Researcher: The target is a DUF3194 domain-containing protein from the TACK group: MEEMGIPELTSEQVEELCEIAEEAAREYILSKVPSRRVSVLNITVDTEGTKPITVNVDVEVTLSPLMKDYNVKKLTREATKMAFASIEKYLRGLACKSTK

The starting antibody Fv, numbered sequentially along each chain, is: VH: QVQLVQSGAEVKKPGASVKVSCKASGYTFTDEDIHWVRQAPGQGLEWMGMILPSSDDSSYHQNFKDRVTMTRDTSISTAYMELSRLRSDDTAVYYCARLGDEDGKYGRLDIWGQGTTVTVSS VL: DIVMSQSPSSLSASVGDRVTITCKSSQSLYDSQYGGNWLAWYQQKPGKSPKLLIYWASNRASGVPDRFSGSGSGTDFTLTISSLQPEDFATYYCQQMLDDWTFGQGTKLEIK

Computed backbone of the complex, before any changes:
């Protein structure tokens, strides 16, 4: 898990960050696999600390037997990357506003 | 009024490639696997592989793995099968078929294209 | 590959006859998670694409007449036509959908 130079966030900003990350992971998964073929989809985004803040992303996916040969490991890995990409974008937007 | 409409007949020489199209209508194209099945004259059915259009994931039967590519263009709801290094025993009717299911189970090829005749002759 | 063996390879029958076609797989097609078998039956008339008759070993596809039924489990499966009609002239294929899908070699049904 790569530590970023993350600014101190308000509790509202932490909530928004988690929502954005969760939605990014969810959207990625559902763009690759039809929703009716997803048996379990749990995405948990947690934060720890304030300075620095640590962000943890956990993606749990179970697919139907029709998808038995599908690479679920790769699917969850890519979804996690999308979540962190969305977090980085959010934090960069905050940094731009603060330098103004 | 779910249907799959395939491209027209092709005549090819050995060593060439062929690309057959399969246009879907009447359902959400990205939601259902497209499978390709061929039938040589007077012979049975041979599964070649499949593609899931939403993920662009494909799986090929071992006999075709080195020569076949299955792709799609979601903007026009069309799947493609390309077979390279053609030889005379590739002469067949090529079908696309949709994989229907109920919540990820009871998978079945419930809608078939009309078939595309590919003739490979020297 | 899972080998699918059909029997007989061809048969002749009269309108009104009861016809059975068997299909044997080299491996069990039973799915313990869903409690059924990855096995389908198709009808194909000359010059036409295959038509799905039966899926999940015994489920009749939409629009398929009641005279068609499928049975069996594991490695042994049967397609039955209870009262043969003139339009049932065709070749019938079984198919496994468990792994690297394969079809049976076909059973050609001819009318006497």
């Amino acid at each position: 898990m790569e530590e970023m130079g993350i600014p101190e966030l308000t509790s509202e900003q932490v909530e928004e960050l988690c929502e954005i990350a969760e939605e990014a992971a969810r959207e990625y998964i559902l763009s690759k696999v039809p929703s009716r073929r997803v048996s379990v989809l749990n995405i948990t985004v947690d934060t720890e600390g304030t300075k620095p803040i640590t962000v943890n992303v956990d993606v749990e996916v179970t697919l139907s037997p029709l998808m038995k040969d599908y690479n679920v490991k790769k699917l969850t890995r890519e979804a996690t990357k999308m979540a962190f990409a969305s977090i980085e974008k959010y934090l960069r937007g905050l940094a731009c506003k603060s330098t103004k | 009024q779910v249907q799959l409409v395939q491209s027209g007949a092709e005549v090819k020489k050995p060593g060439a490639s062929v690309k057959v199209s399969c246009k879907a209508s009447g359902y959400t194209f990205t939601d259902e696997d497209i499978h390709w099945v061929r039938q040589a004259p007077g012979q049975g059915l041979e599964w070649m592989g499949m593609i899931l259009p939403s993920s662009d994931d494909s799986s090929y039967h071992q006999n075709f793995k080195d020569r076949v590519t299955m792709t799609r263009d979601t903007s026009i709801s069309t799947a493609y099968m390309e077979l390279s290094r053609l030889r005379s025993d590739d002469t067949a009717v090529y079908y696309c078929a949709r994989l229907g299911d109920e919540d990820g189970k009871y998978g079945r090829l419930d809608i078939w294209g009309q078939g595309t005749t590919v003739t490979v002759s020297s | 590959d899972i080998v699918m063996s059909q029997s007989p390879s061809s048969l002749s029958a009269s309108v009104g006859d009861r016809v059975t076609i068997t299909c044997k797989s080299s491996q069990s097609l039973y799915d313990s998670q869903y409690g059924g078998n990855w096995l389908a039956w198709y009808q194909q008339k000359p010059g036409k694409s295959p038509k799905l008759l039966i899926y999940w070993a015994s489920n009749r596809a939409s629009g398929v007449p009641d005279r068609f039924s499928g049975s069996g489990s594991g490695t042994d499966f049967t397609l039955t036509i209870s009262s043969l009609q003139p339009e049932d002239f065709a070749t019938y294929y079984c198919q496994q959908m468990l792994d690297d899908w394969t079809f049976g070699q076909g059973t050609k049904l001819e009318i006497k």

Modeller: Every structure and binding outcome here is a prediction, with no measurement behind it.

Researcher: VH Ser54 rests against target Lys32 and hydrogen-bonds to its backbone, while VL Trp38 contacts target Leu66. If I introduce VH p.Ser54Tyr/VL p.Trp38Val, does binding go down?

Modeller: Yes, predicted binding drops, and no reliable pose emerges. Tyrosine may fit poorly, or valine may be too short to reach the leucine.

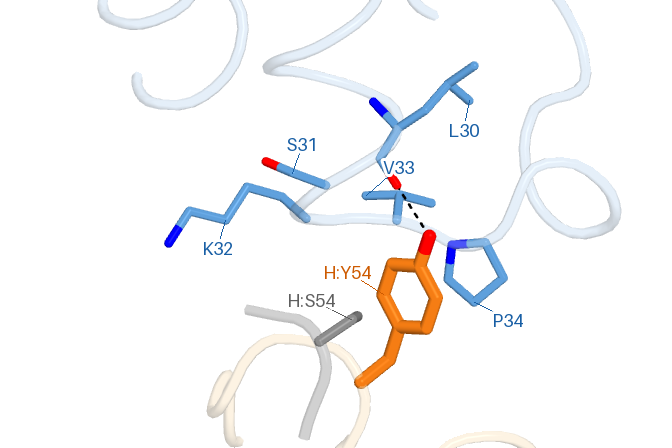
VH p.Ser54Tyr beside target Leu30 to Pro34, with the old side chain gray, the new one orange and target residues blue. Throughout, dashed lines are the polar contacts of just the one model drawn; the text follows the consensus of the predictions, so the two can differ.

Researcher: VH Ser55 touches target Lys32 and Tyr70. VH Asp101 forms salt bridges with target Arg36 and Arg37 and contacts Leu66. Is VH p.Ser55Asp/p.Asp101Glu harmful or helpful?

Modeller: Neither, by the prediction, so the parent stays. VH Asp55 adds a salt bridge to target Lys32 and a hydrogen bond to Tyr70, while VH Glu101 bridges only to target Arg36. Gain and loss may cancel.

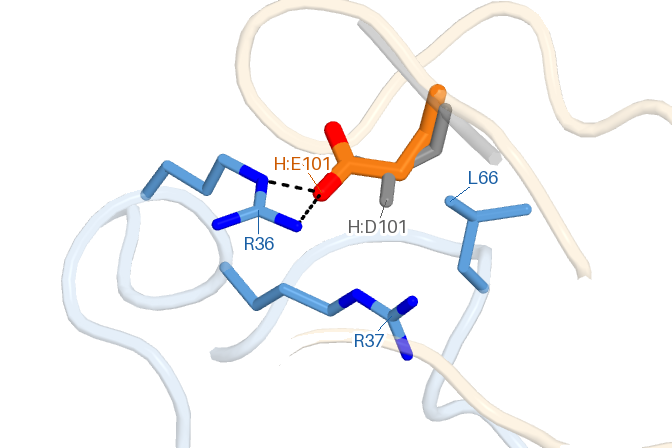
VH p.Asp101Glu with target Arg36, Arg37 and Leu66.

Researcher: VH Asp101 pairs with those arginines, and VH Gly107 grazes target Leu66. How would VH p.Asp101Lys/p.Gly107Phe change engagement?

Modeller: It greatly weakens predicted engagement, leaving no dependable pose. The arginines probably repel lysine, and phenylalanine may add crowding.

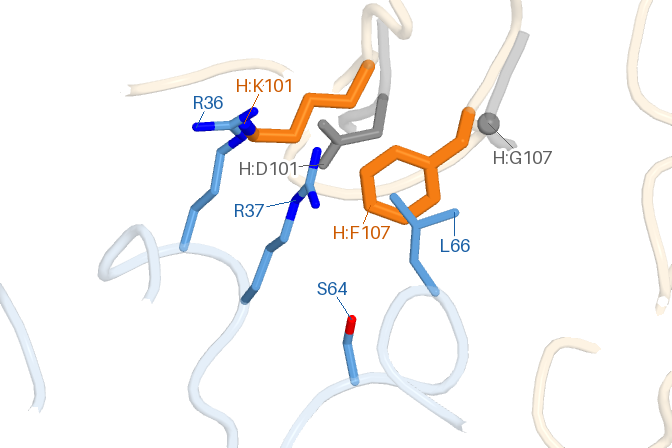
VH p.Asp101Lys/p.Gly107Phe overlaid on the parent's pose, with target Arg36, Arg37, Ser64 and Leu66.

Researcher: VH Leu52 lies against target Pro34 and Met67, and VH Ser54 and Ser55 both meet target Lys32. Would the VH p.Leu52Ala/p.Ser54Asn/p.Ser55Glu mutant bind less well than the parent?

Modeller: Yes, far less well in the prediction, and its placement is uncertain. Alanine may give up hydrophobic contact, though any of the three could contribute.

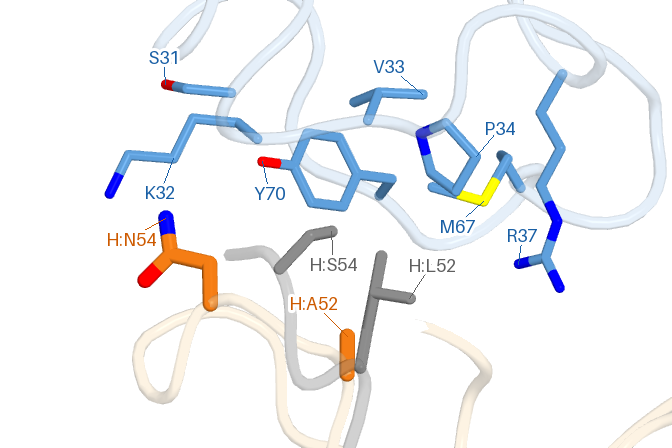
VH p.Leu52Ala/p.Ser54Asn overlaid on the parent's pose, near target Lys32, Pro34 and Met67.

Researcher: VH Leu99 contacts target Leu66, and the VH Gly104 backbone hydrogen-bonds to target Ser64. Is VH p.Leu99Tyr/p.Gly104Gln neutral for binding?

Modeller: No, it's predicted to be detrimental. The tyrosine keeps target Leu66 and makes a backbone hydrogen bond to Arg37, and the glutamine meets target Arg36. VH Asp31 and Ser54 also gain contacts. But VH Asp101 loses its salt bridges and VH Ser55 leaves target Tyr70, which probably outweighs those gains.

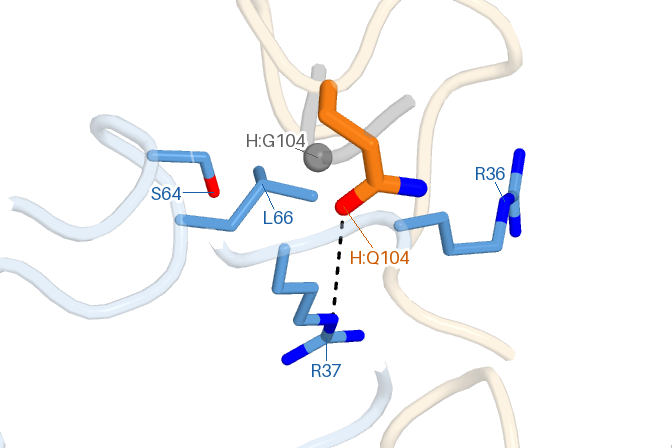
VH p.Gly104Gln with target Arg36, Arg37, Ser64 and Leu66.

Researcher: VH Leu99 and Asp101 both touch target Leu66, the aspartate also holding the arginines. Is VH p.Leu99Asp/p.Asp101Glu an upgrade?

Modeller: No, it's a large predicted downgrade, without a trustworthy pose. The glutamate is tolerated alongside VH p.Ser55Asp, so suspicion falls on VH Asp99, a new charge beside a hydrophobic target residue.

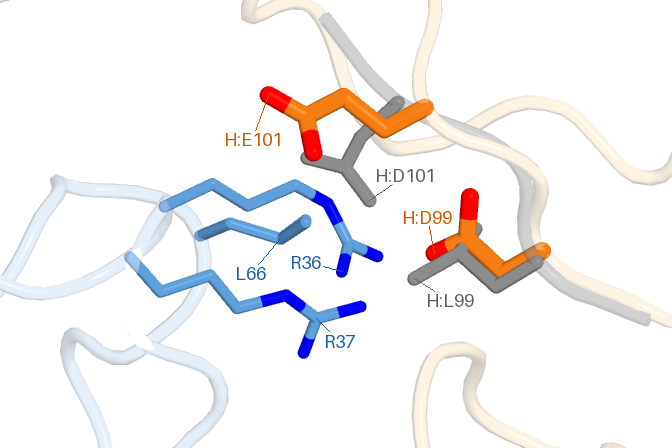
VH p.Leu99Asp/p.Asp101Glu overlaid on the parent's pose, with target Arg36, Arg37 and Leu66.

Researcher: VH Gly104 reaches target Ser64 through its backbone. If I introduce VH p.Gly104Tyr alone, does binding go down?

Modeller: Yes, computed binding drops. The new contacts are unresolved, but this loop position may need glycine's small size or backbone freedom.

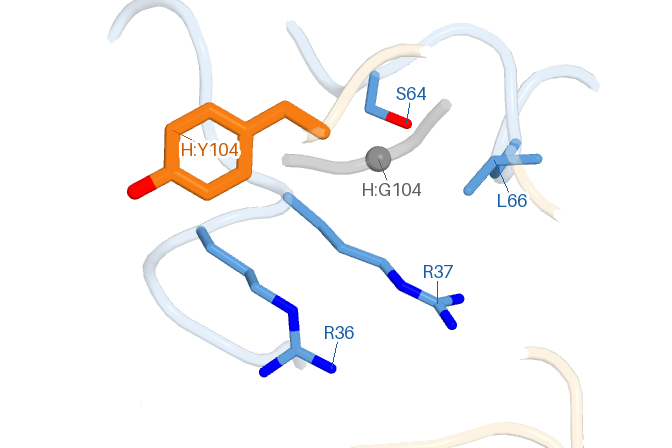
VH p.Gly104Tyr with target Arg36, Arg37, Ser64 and Leu66.

Researcher: VH Asp103 only brushes target Arg36, as VH Gly107 does target Leu66. Is VH p.Asp103Gly/p.Gly107Phe harmful or helpful?

Modeller: Very harmful, the prediction suggests, with no settled pose. Both mutants carrying VH Phe107 fare badly, hinting that the ring is too bulky, though neither isolates it.

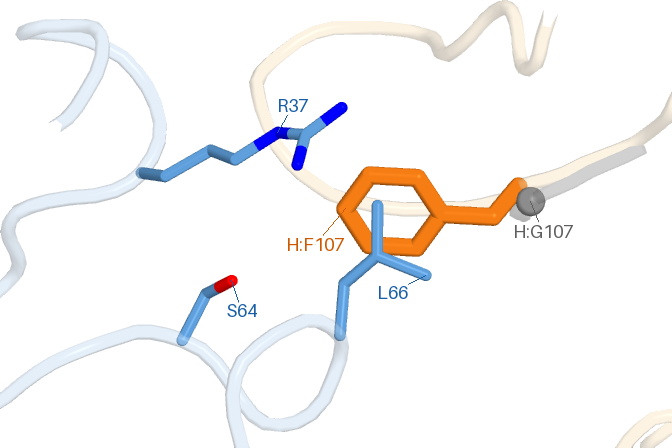
VH p.Gly107Phe overlaid on the parent's pose, with target Arg37, Ser64 and Leu66.

Researcher: VH Gly104 bonds to target Ser64, and VL Tyr34 leans on target Pro65. How would VH p.Gly104Lys/VL p.Tyr34Ser change engagement?

Modeller: It weakens modelled engagement, and the pose is unclear. Lysine brings bulk and positive charge near the target's arginines, while serine offers the proline no ring. Either could matter.

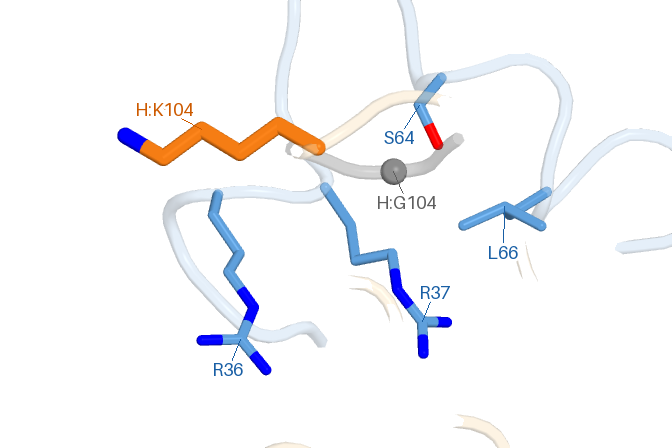
VH p.Gly104Lys with target Arg36, Arg37, Ser64 and Leu66.

Researcher: VH Asp57 sits against target Tyr70. Would VH p.Asp57Thr bind less well than the parent?

Modeller: No, it's expected to bind about as well, and the parent stays. Threonine keeps that contact, so the charge seems dispensable.

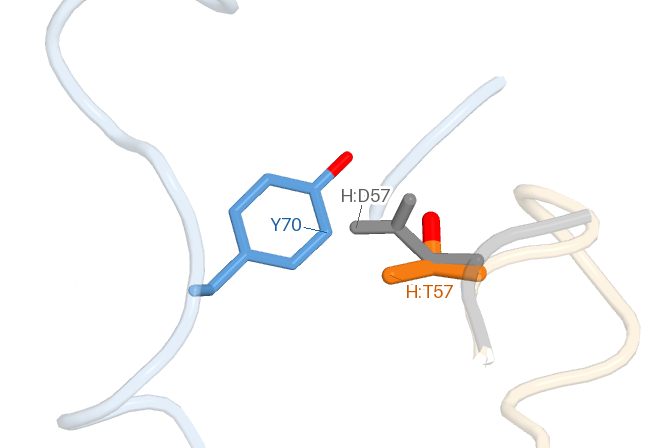
VH p.Asp57Thr with target Tyr70.

Researcher: VH Ser55 and Asp57 share target Tyr70, and VH Asp101 pairs with target Arg36 and Arg37. Is VH p.Ser55Pro/p.Asp57Tyr/p.Asp101Gln neutral?

Modeller: No, it's computed to be detrimental, with no firm placement. Glutamine cannot form salt bridges, and proline might distort CDR-H2, but the effects can't be separated.

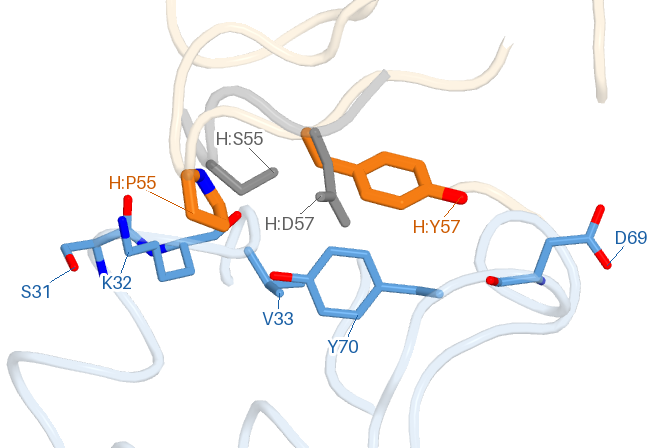
VH p.Ser55Pro/p.Asp57Tyr overlaid on the parent's pose, near target Lys32, Asp69 and Tyr70.

Researcher: VH Ser54 touches target Lys32 and bonds to its backbone. Is VH p.Ser54Arg an upgrade?

Modeller: Yes, a predicted upgrade, and it becomes the parent. Arginine hydrogen-bonds to the backbone of target Leu30 and lies along Ser31, Lys32, Val33 and Pro34, while VH Leu52 gains target Tyr70. The long, flexible side chain probably suits this helix end, where backbone carbonyls tend to be exposed.

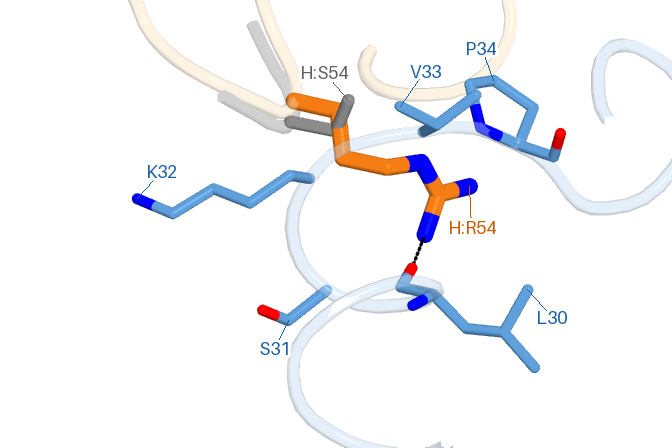
VH p.Ser54Arg with target Leu30 to Pro34.

Researcher: VH Arg54 now covers that stretch, VH Ser55 meets target Lys32 and Tyr70, and VH Asp101 holds the target's arginines. If I introduce VH p.Arg54Phe/p.Ser55Phe/p.Asp101Tyr, does binding go down?

Modeller: Yes, predicted binding drops steeply, and no credible pose remains. Aromatic rings presumably can't stand in for the hydrogen bond and salt bridges.

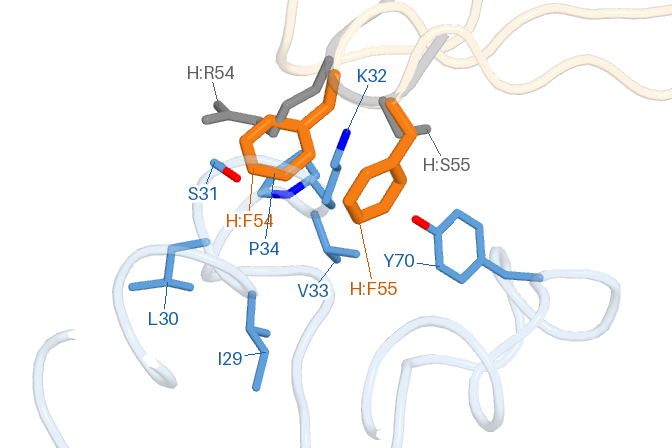
VH p.Arg54Phe/p.Ser55Phe overlaid on the parent's pose, with target Ile29 to Pro34 and Tyr70.

Researcher: VH Asp33 forms a salt bridge with target Arg37. VH Ser55 and Asp57 touch target Tyr70, the latter now with a hydrogen bond. Is VH p.Asp33Gly/p.Ser55Thr/p.Asp57Asn harmful or helpful?

Modeller: Very harmful, as modelled, and the contacts are uncertain. Losing the salt bridge is a plausible cause, since the other replacements are conservative, but it isn't tested alone.

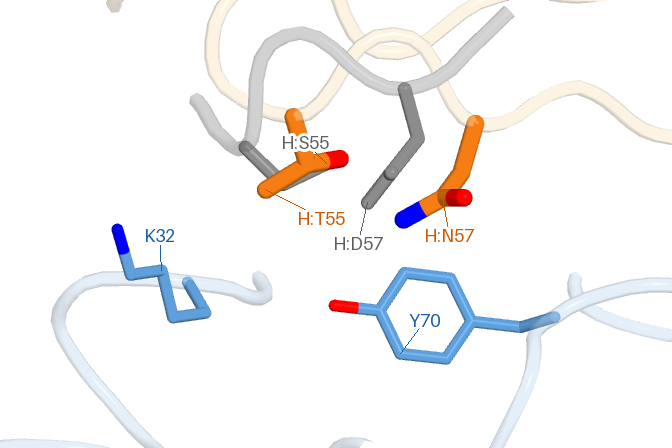
VH p.Ser55Thr/p.Asp57Asn with target Lys32 and Tyr70.

Researcher: VH Asp103 and Gly107 still just skim target Arg36 and Leu66, respectively. How would VH p.Asp103Gly/p.Gly107Ala change engagement?

Modeller: It strengthens predicted engagement, and both replacements enter the parent. VH Gly103 stays peripheral, while VH Ala107 settles against target Leu66. VH Ser59 gains a hydrogen bond to target Asp69, and target Lys68 gains contact with VL Asp99 but loses its bond to the VL Leu98 backbone. A methyl may fit where a ring seems too large, though the new glycine could also help the loop adjust.

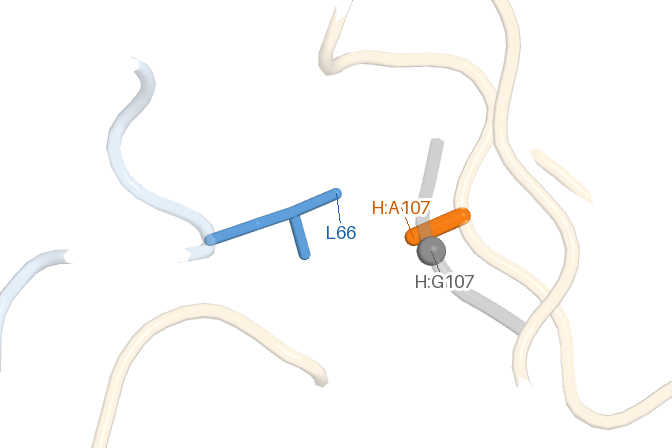
VH p.Gly107Ala with target Leu66.

Researcher: VL Trp38 now covers target Pro65 and Leu66, and VL Asp99 has a salt bridge with target Lys68. Would VL p.Trp38Val/p.Asp99Gln bind less well than the parent?

Modeller: Yes, it's expected to bind far less well. Neither new residue keeps a stable target contact. VL Asp31 and Tyr34 pick up polar interactions, but VH Ser59 loses target Asp69 and VH Asp101 packs less against target Arg36. Both mutants lacking the tryptophan suffer, suggesting its broad ring matters, although neither isolates it.

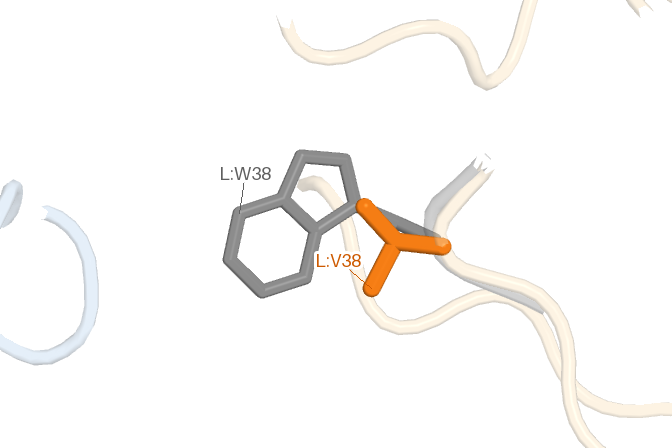
VL p.Trp38Val with the parent overlaid on the mutant's pose, and no target residue near enough to draw.

Researcher: The VH Gly104 backbone bonds to target Ser64 and the Arg36 backbone. VL Tyr34 touches target Ser64 and Pro65, and VL Asp99 pairs with target Lys68. Is VH p.Gly104Ala/VL p.Tyr34His/p.Asp99Ser neutral?

Modeller: No, it's predicted to be highly detrimental. Alanine scarcely reaches target Ser64, histidine keeps only Pro65, and serine just grazes Lys68. The lost backbone bonds fit a need for glycine, but all three may contribute.

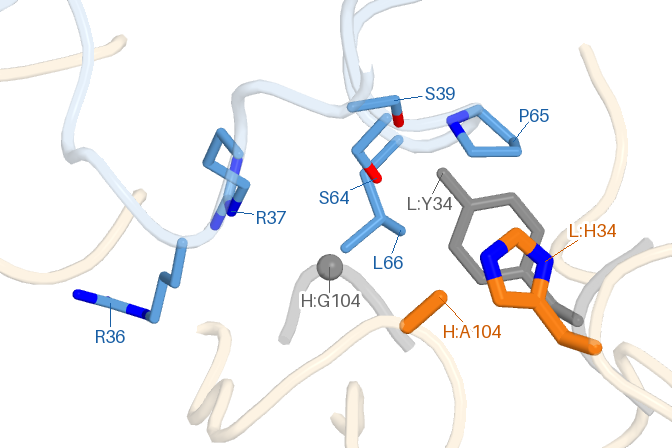
VH p.Gly104Ala/VL p.Tyr34His near target Arg36, Ser64 and Pro65.

Researcher: VH Ala107 contacts target Leu66, VL Asp99 bridges to target Lys68, and VL Asp100 sits near the like-charged target Asp69. Is VH p.Ala107Gly/VL p.Asp99Tyr/p.Asp100Gly an upgrade?

Modeller: Yes, a computed upgrade, and all three are kept. The new residues hardly touch the target, so their own contacts don't explain it. However, the VL Met97 backbone now bonds to target Lys68, VL Leu98 meets target Pro65, and VL Trp101 meets target Leu66. Less repulsion and more flexibility may let CDR-L3 seat better.

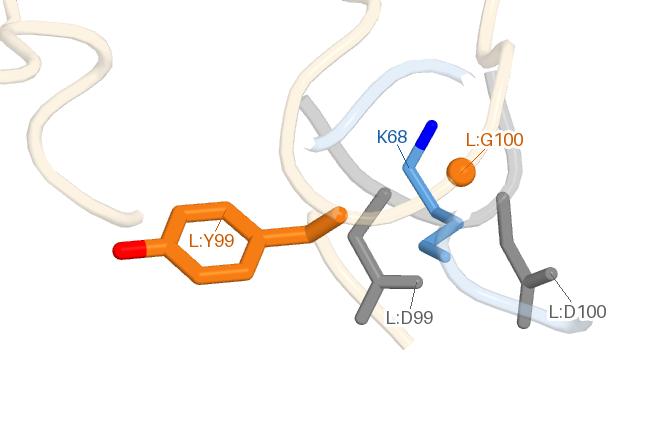
VL p.Asp99Tyr/p.Asp100Gly with target Lys68.

Researcher: Which design is best overall?

Modeller: That mutant, which differs from the start by VH p.Ser54Arg/p.Asp103Gly and VL p.Asp99Tyr/p.Asp100Gly, with VH position 107 back at glycine. It is predicted to bind far better than the start, with moderate confidence in its interface: VH: QVQLVQSGAEVKKPGASVKVSCKASGYTFTDEDIHWVRQAPGQGLEWMGMILPRSDDSSYHQNFKDRVTMTRDTSISTAYMELSRLRSDDTAVYYCARLGDEGGKYGRLDIWGQGTTVTVSS VL: DIVMSQSPSSLSASVGDRVTITCKSSQSLYDSQYGGNWLAWYQQKPGKSPKLLIYWASNRASGVPDRFSGSGSGTDFTLTISSLQPEDFATYYCQQMLYGWTFGQGTKLEIK

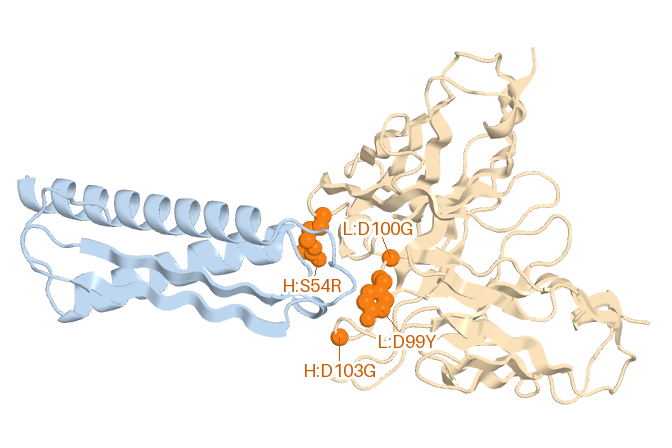
The whole final complex, with the target pale blue, the binder pale orange and side chains that differ from the start as orange spheres.

Researcher: What does this target want from a binder?

Modeller: The predictions favor acidic side chains at VH 32, 33 and 101, facing target Arg36 and Arg37, and arginine at VH 54 along target Ser31 to Pro34. That arginine is the only replacement that improves predicted binding in a test of its own. They also favor glycine at VH 104 for its backbone bonds, leucine at VH 52 against target Met67 and Tyr70, and small polar residues at VH 55, 57 and 59. Around target Pro65 and Leu66, they favor aromatic or hydrophobic cover from VL Tyr34, Trp38, Leu98 and Trp101, with a less acidic CDR-L3.

Mostly on the evidence of combined replacements, they argue against removing the acid at VH 33 or 101, placing an acid at VH 99, adding a side chain at VH 104 or a ring at VH 107, and shrinking the aromatics at VL 34 and 38.